Engineer: The target is an NRDE family protein from Pseudomonadota.

Target sequence: MCIAAIAWQLFADKPLVLLSNRDELFARPTAALQHWRSGTVAGQDLRSGGTWLGVRQVTQSSGQTDTRWAIVLNFRDAAQTTPPNPTSRGQLVTEFLHSTLSPLAFARGLALADYDGFNLVLGTRKQAVMLNNRGYGIEVLPAGLYVLSNGQPNAPWFKCERLRGRVRQEVLPLIAEQQNWQDAAWAVLHDDVCAPCDDLPKTGVKPVIEAALSSIFIPKARATAVLGDAYGTRVSNILTLSSMGFEFAERHTTEGSIRRITG

Starting nanobody sequence: EVQLVESGGGLVQPGGSLRLSCAASGFTFSAFAMSWVRQAPGKGLEWIGRIRFNGNTNYNPSLKSLVTISRDNSKNTLYLQMNSLRAEDTATYYCATNLELGSDSNDYDYWGQGTTVTVSS

Co-folded model of the target and the binder:
């Protein structure tokens, strides 16, 4: 389960500002943010071998830099059908990062029926494309603020509307003024306010579970109480692109320390 | 500690029926999707089907008419009913589970140790 806010082309010096949380079982093996041998920069899901959020930067012989980024979120619905042998959704990110196709061309070529439900955003510095395999289609993103989670990209889930409002009010103005904005972004990603009980999505789990998962940040103790297994927000990320490169930051929930990679 | 323990395997004649059980403990059973997967000798894993917390099932289309998956949330038990068994149904049968929230449907968080079914005359 995930949530992301994407400030796309709102700032000339930062074509991308991406904030996200990844929720998962604590027992699921995960490698911290690192350089992969392949050139991918991401945390790694050690069981699938893929990732949920990654960046790859290639400097051409001309000196020109090609930077690619992608994020995938699971799509949750009550009626979800499962292909017999689904391809891992974490491969969507890695395959795009290593492709030479534009985001739009890559999206058009995807065999959507091979995967469980997903939301996907693919980008470079110049183009970003949002799509799913659950009826949204493919959208080339105009400049704007986009917030998505595990429903339709336009679904008004409580946590999505709350993240949008807080990012717009508490983070974007600080970025525009080149002030210390990252502390505000981390605080917004740590927001654990739950939805009212009458404003819960219906995604195929019990209402008590929907309520426990209805916040931007999911505290371990609250989610574990309803699931009987250790679960919660494990990783928070900030990814920025600039004209010169990228900065990818990761905050691991249990350690509180921040790991950064720049390129 | 999460545990999944399969039972009910054994030798059965062709055309026979068999019901497998999977006892689950160490988690909120009703929060997890439960699946049956089998592996015939020398073959890869074959997904049989999945049952969600709400009773919705999805089956491998090639097996849909031959199997029925059910769950009893009060007993924390998953079931696989198999009918009209054939020699090609000889396999080790596993129950597996994933949290409905996160994993790909074939990327299981926990596995049982398996129970062997042999269909032979």
């Amino acid at each position: 389960m995930c949530i992301a806010a994407i400030a796309w082309q709102l700032f000339a010096d930062k074509p991308l500002v991406l904030l996200s949380n990844r929720d998962e079982l604590f027992a699921r093996p995960t490698a911290a943010l690192q350089h992969w041998r392949s050139g991918t920069v991401a945390g790694q899901d050690l069981r699938s071998g893929g990732t949920w959020l990654g960046v790859r930067q290639v400097t051409q012989s001309s000196g020109q830099t090609d930077t690619r980024w992608a994020i995938v979120l699971n799509f949750r619905d009550a009626a979800q059908t499962t292909p017999p042998n689904p391809t891992s959704r974490g491969q969507l990110v890695t395959e795009f990062l290593h492709s030479t196709l534009s985001p739009l061309a890559f999206a058009r070529g995807l065999a959507l029926a091979d995967y469980d439900g997903f939301n996907l955003v693919l980008g470079t510095r110049k183009q970003a494309v949002m799509l799913n395999n659950r009826g949204y289609g493919i959208e080339v993103l105009p400049a704007g603020l986009y917030v998505l989670s595990n429903g339709q990209p336009n679904a008004p889930w409580f946590k999505c509307e709350r993240l949008r409002g807080r990012v717009r009010q508490e983070v974007l103005p600080l970025i525009a003024e080149q002030q210390n904005w990252q502390d505000a972004a981390w605080a917004v990603l740590h927001d654990d306010v739950c939805a009212p009980c009458d404003d819960l999505p219906k995604t195929g789990v019990k209402p008590v579970i929907e309520a426990a998962l209805s916040s931007i940040f999911i505290p371990k103790a609250r989610a574990t109480a309803v699931l009987g297994d250790a679960y919660g927000t494990r990783v928070s990320n900030i990814l920025t692109l600039s004209s010169m490169g990228f900065e990818f930051a990761e905050r691991h929930t249990t350690e509180g320390s921040i790991r950064r990679i720049t390129g | 500690e999460v545990q999944l323990v399969e039972s009910g395997g054994g030798l059965v004649q062709p055309g026979g029926s068999l019901r497998l059980s999977c006892a689950a403990s160490g988690f909120t059973f009703s929060a997890f999707a439960m699946s049956w997967v089998r592996q015939a000798p020398g073959k890869g894993l074959e997904w049989i089907g999945r049952i969600r917390f709400n009773g919705n099932t999805n089956y491998n289309p090639s097996l849909k008419s031959l199997v029925t998956i059910s769950r009893d949330n009060s007993k924390n038990t998953l079931y696989l009913q198999m009918n009209s068994l054939r020699a090609e149904d000889t396999a080790t049968y596993y129950c597996a589970t994933n949290l409905e929230l996160g994993s790909d449907s074939n990327d299981y968080d926990y596995w049982g140790q398996g129970t062997t079914v042999t269909v032979s005359s």

All structures and binding effects here are computed predictions, presumably reasonable but not measured.

The first trial is S105N in the binder's CDR3, numbering sequentially along the chain. S105 touches target T82 and hydrogen-bonds to target D116 through both backbone and side chain. Does the change disrupt association?

Analyst: Yes, predicted association is severely disrupted, so the starting design stays. The variant cannot be placed reliably on the target, leaving its contacts unknown. Perhaps the small serine hydroxyl fits against target D116 where a longer amide cannot.

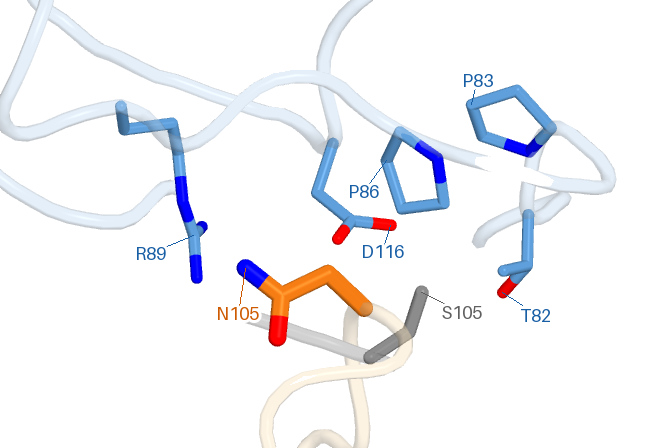
Binder S105N is laid onto the earlier design's pose, with the old side chain gray, the new one orange, and target residues including T82 and D116 blue. The close-ups each come from a single predicted structure, whose polar contacts are dashed; the text counts only contacts that most of the models share.

Engineer: Binder S30, in CDR1, hydrogen-bonds to target K206. How does S30D change binding?

Analyst: It boosts predicted binding. The aspartate rests against target K206 and forms a salt bridge, probably suiting the positive lysine better than a neutral hydroxyl does. S30D is carried forward.

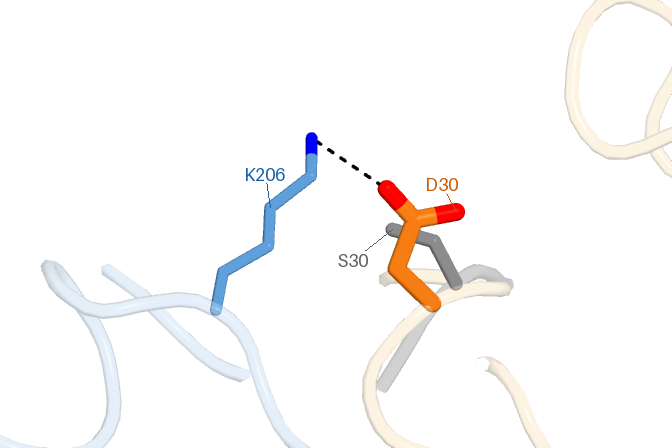
Binder S30D is shown with target K206.

Engineer: Binder L99, in CDR3, lies against target L25, L227 and Y231. Does L99V strengthen or weaken the complex?

Analyst: Neither, as it is predicted to do about as well as the best design so far. Valine keeps target L25 and L227 but no longer reaches Y231, suggesting that the hydrophobic contact with the leucines is enough. L99 stays.

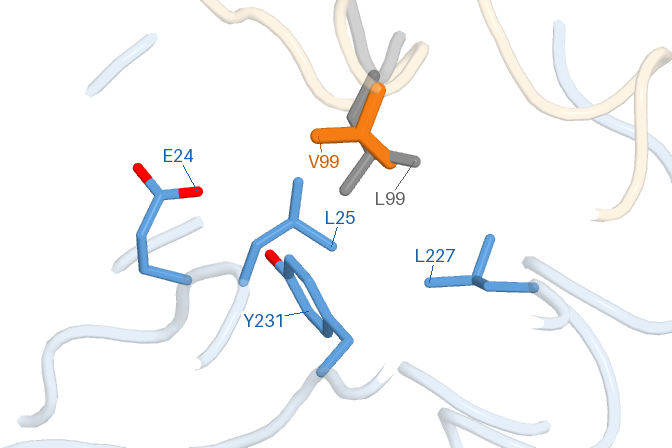
Binder L99V is shown with target L25, L227 and Y231.

Engineer: Binder L101, also in CDR3, touches target M1, R76, L213 and Y231. Does L101Y disrupt association?

Analyst: No, predicted association is greatly promoted. The tyrosine lies against target R76, D77, T203 and V205 and hydrogen-bonds to the backbones of A78 and T203, while its own backbone bonds to target N74. Elsewhere, binder R52 gains a bond to the target Q80 backbone, and binder N106 to target N85. The likely advantage is a ring that packs while holding a hydroxyl within reach of the target's loops. The best design so far now carries S30D/L101Y.

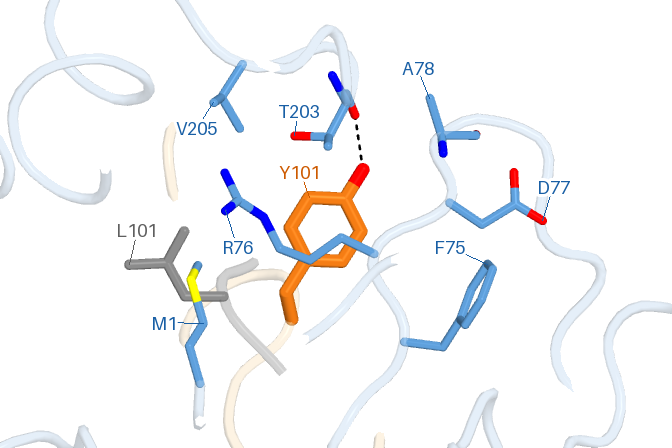
Binder L101Y is shown with target R76, D77, A78, T203 and V205.

Engineer: Next door, the backbone of binder G102 hydrogen-bonds to target N74 and R89. Explain briefly how G102L changes binding.

Analyst: It sharply erodes predicted binding, so G102 stays. Leucine keeps the bond to target N74 and touches Y231, but loses the bond to R89. Binder T28, R52 and N54 also lose bonds to the target backbone. Accommodating a bulky, nonpolar side chain here may pull the interface out of alignment.

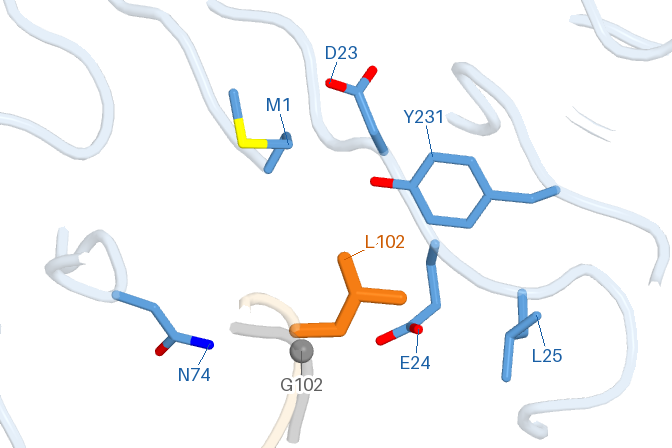
Binder G102L is shown with target E24, N74 and Y231.

Engineer: In CDR2, binder N54 hydrogen-bonds to the backbone of target A78. Does N54F strengthen or weaken the complex?

Analyst: It weakens the modelled complex greatly and is dropped. Phenylalanine cannot make that bond and settles against target G204 and V205. Binder F53 loses contact with target G204, and binder Y101 with target D77. The new ring may be competing for a surface its neighbour already covers.

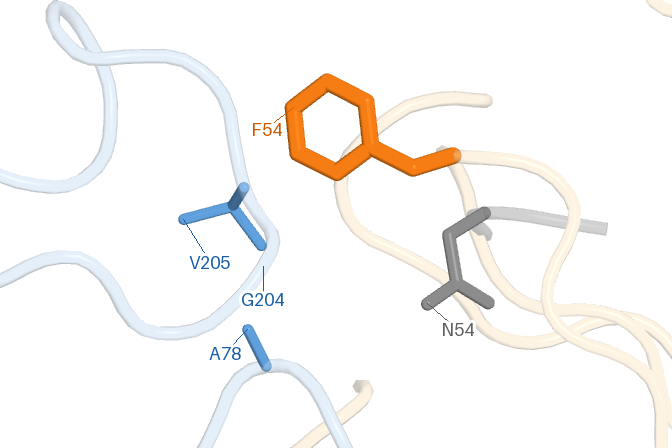
Binder N54F is shown with target A78, G204 and V205.

Engineer: Binder F27, in CDR1, only grazes target L227, G228 and D229. Does F27S disrupt association?

Analyst: Yes, the prediction is a severe disruption, so F27 stays. Serine sits against target G228, but binder L99 loses target L227, and binder Y101 loses its contact with target D77 and its bond to A78. Such distant effects suggest that the ring supports the binder's own loop structure.

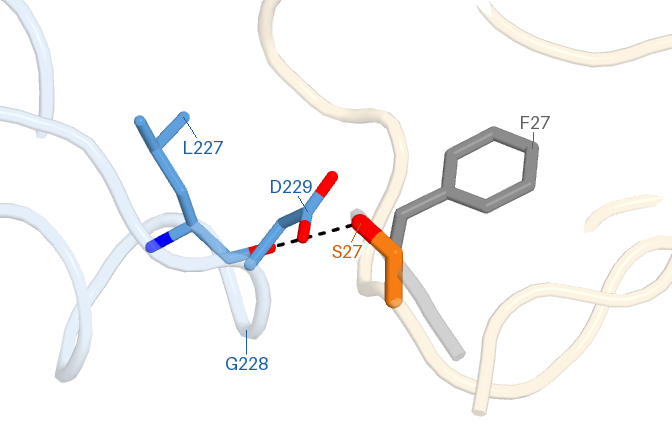
Binder F27S is shown with target L227, G228 and D229.

Engineer: Binder Y101 lies against target R76, D77, T203 and V205, with hydrogen bonds to N74, A78 and T203. What does Y101R do to binding?

Analyst: It erodes predicted binding heavily. Arginine instead touches and hydrogen-bonds to target Y231, the binder shifts, and its G102 and S103 lose backbone bonds to target N74 and R89, respectively. A flexible, positive side chain probably suits this site near target R76 less well than neutral tyrosine. Y101 is kept.

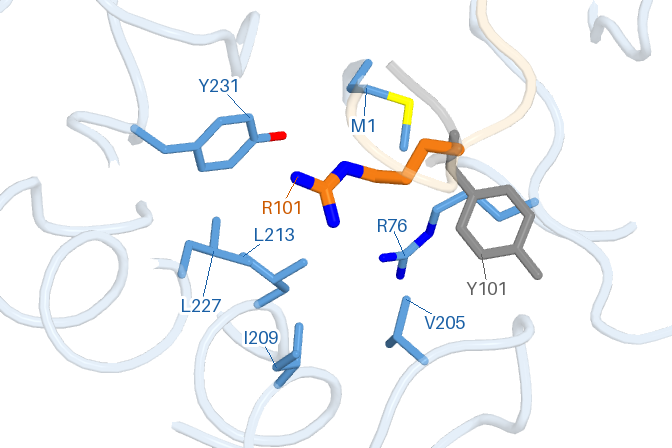
Binder Y101R is shown with target R76, V205 and Y231.

Engineer: Binder N106, in CDR3, rests on target P86 and hydrogen-bonds to its backbone and to target N85. Is the complex stronger or weaker with N106L?

Analyst: Much weaker, by prediction, so N106 stays. Leucine still touches target P86 but makes none of the hydrogen bonds. Since it is similar in size to asparagine, the missing polar group is the likely cause.

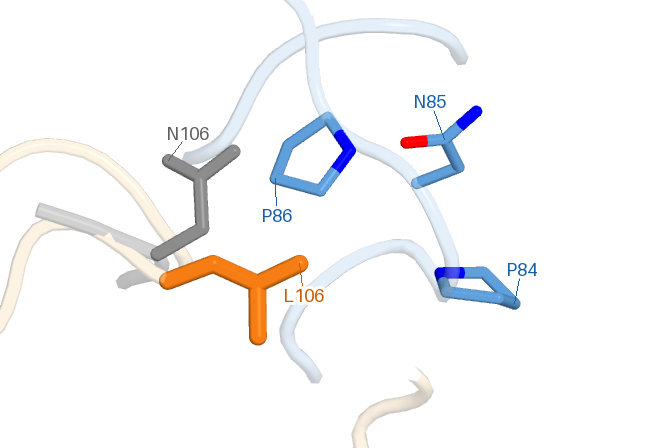
Binder N106L is shown with target P84, N85 and P86.

Engineer: Binder D104, in CDR3, forms a salt bridge with target R89 and hydrogen-bonds to S88 and the R89 backbone, but sits near the like-charged target D116. Does D104T disrupt association?

Analyst: Yes, computed association suffers badly, and the change is dropped. Threonine touches target P86 and D116 but gives up the salt bridge and those hydrogen bonds. Binder N54 and Y101 also lose their bonds to target A78. Relieving the repulsion apparently cannot repay these losses.

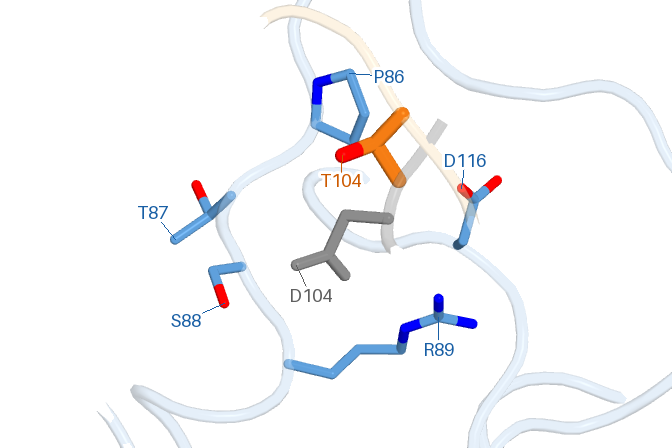
Binder D104T is shown with target P86, S88, R89 and D116.

Engineer: D104Q replaces that same aspartate, the partner of target S88 and R89, with a longer, neutral amide. How does it change binding?

Analyst: Predicted binding erodes steeply again. Glutamine still touches target S88 and bonds to the R89 backbone, but lacks the salt bridge and the S88 hydrogen bond. Together, the variants suggest that this site needs a short, negatively charged side chain. D104 stays.

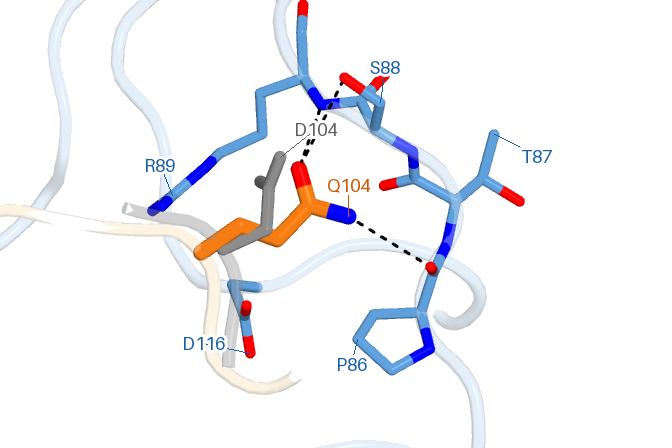
Binder D104Q is shown with target S88, R89 and D116.

Engineer: Binder E100, in CDR3, has no consistent contact with the target. Does E100M strengthen or weaken the complex?

Analyst: It is expected to weaken it greatly, so E100 stays. Methionine just brushes target V205, while binder R52, N54 and Y101 lose contacts around target D77 and A78. The residue's own contacts don't explain this, though glutamate may help hold CDR3 in shape.

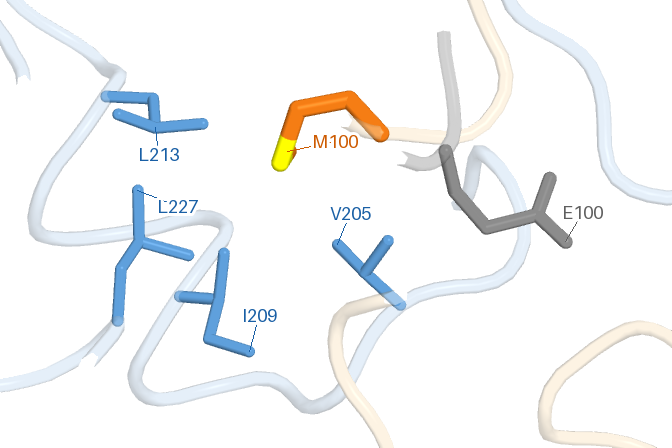
Binder E100M is shown with target V205, I209, L213 and L227.

Engineer: Back at binder G102, whose backbone bonds to target N74 and R89, does G102N disrupt association?

Analyst: No, predicted association is essentially unaffected. Asparagine keeps those backbone bonds and adds a hydrogen bond to target E24, and binder S103 gains one to target R28. Set beside leucine, this suggests that a side chain is tolerated if it suits the polar surroundings and preserves the backbone bonds. With no clear gain, G102 stays.

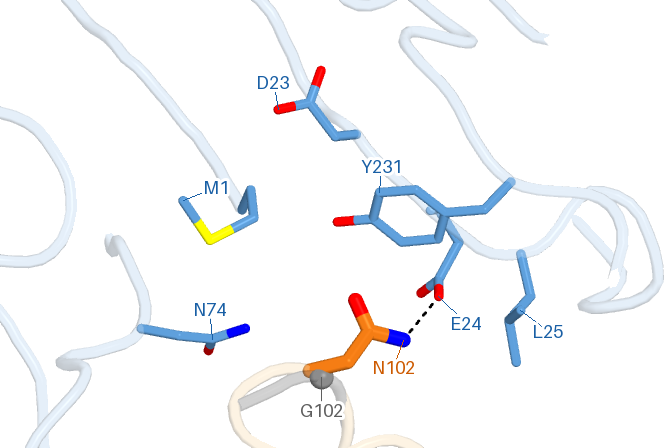
Binder G102N is shown with target E24, N74 and Y231.

Engineer: Binder N106 hydrogen-bonds to target N85 and the P86 backbone. How does N106M change binding?

Analyst: It greatly erodes modelled binding and is dropped. Methionine lies along target P84, N85 and P86 without hydrogen-bonding to them. As with leucine, nonpolar contact seems a poor substitute for the amide's bonds.

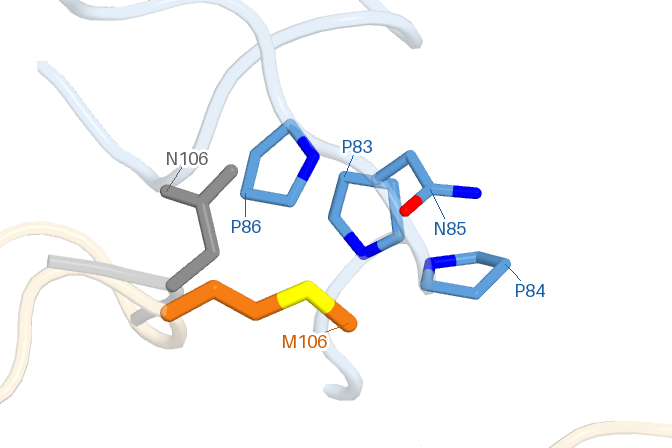
Binder N106M is shown with target P84, N85 and P86.

Engineer: Binder D30 forms the salt bridge with target K206. Does D30W strengthen or weaken the complex?

Analyst: It weakens the predicted complex, so D30 stays. Tryptophan leans on target K206 and I209, but the salt bridge is gone, and binder Y101 no longer packs against target T203. Aspartate comes out ahead of both serine and tryptophan, so charge probably matters more than contact area here.

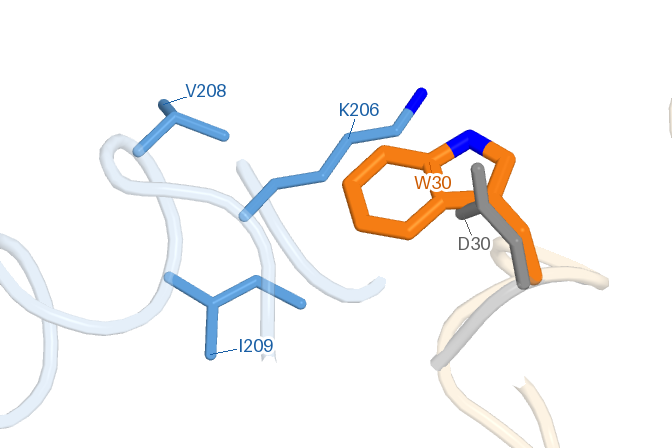
Binder D30W is shown with target K206, V208 and I209.

Engineer: Binder F27 makes only light contact with target L227, G228 and D229. Does F27V disrupt association?

Analyst: Yes, association is predicted to be disrupted, and F27 stays. Valine skims the same target residues, so the contacts don't explain the loss. It costs less than serine did, which would fit a need for hydrophobic bulk within the binder.

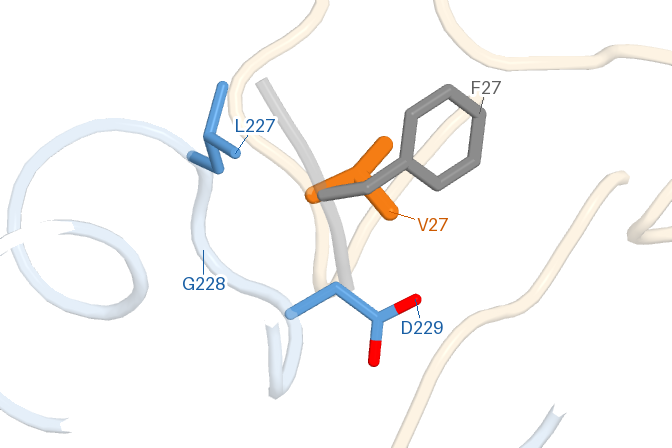
Binder F27V is shown with target L227, G228 and D229.

Engineer: Which design is best overall?

Analyst: The one carrying S30D/L101Y. It is predicted to bind far better than the start, and its interface is modelled with confidence.

Final sequence: EVQLVESGGGLVQPGGSLRLSCAASGFTFDAFAMSWVRQAPGKGLEWIGRIRFNGNTNYNPSLKSLVTISRDNSKNTLYLQMNSLRAEDTATYYCATNLEYGSDSNDYDYWGQGTTVTVSS

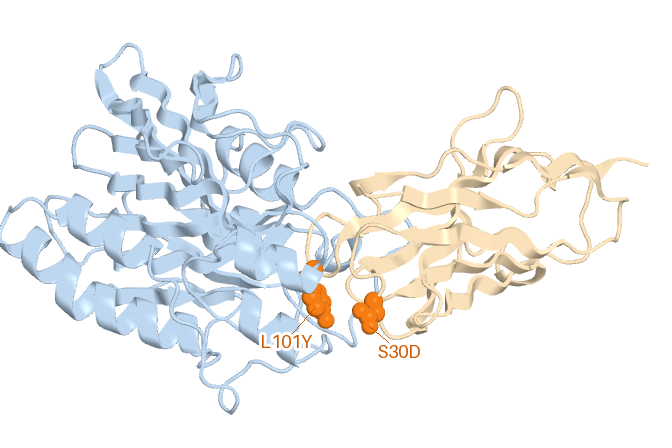
The whole final complex is shown with the target pale blue, the binder pale orange, and the changed side chains, D30 and Y101, as orange spheres.

Engineer: What does this target want from a binder?

Analyst: The predictions favor a CDR3 that hydrogen-bonds closely with the target's loops. That means tyrosine at binder position 101, bridging target A78 and T203, and aspartate at 104 for target S88 and R89. They also favor serine at 105 for target D116 and asparagine at 106 for target N85 and P86. Outside CDR3, they prefer aspartate at 30 opposite target K206 and asparagine at 54 against target A78.

Binder D107 and D109 form salt bridges with target R28 and R47, and binder T28 and R52 bond to the target backbone, though no trial tests these positions. Binder position 99 accepts leucine or valine, and 102 accepts glycine or asparagine.

The predictions argue against trading the binder's hydrogen bonds or salt bridges for hydrophobic bulk, and against arginine at 101 or leucine at 102. They also favor keeping binder F27 and E100, which hardly meet the target but may support the loops that do.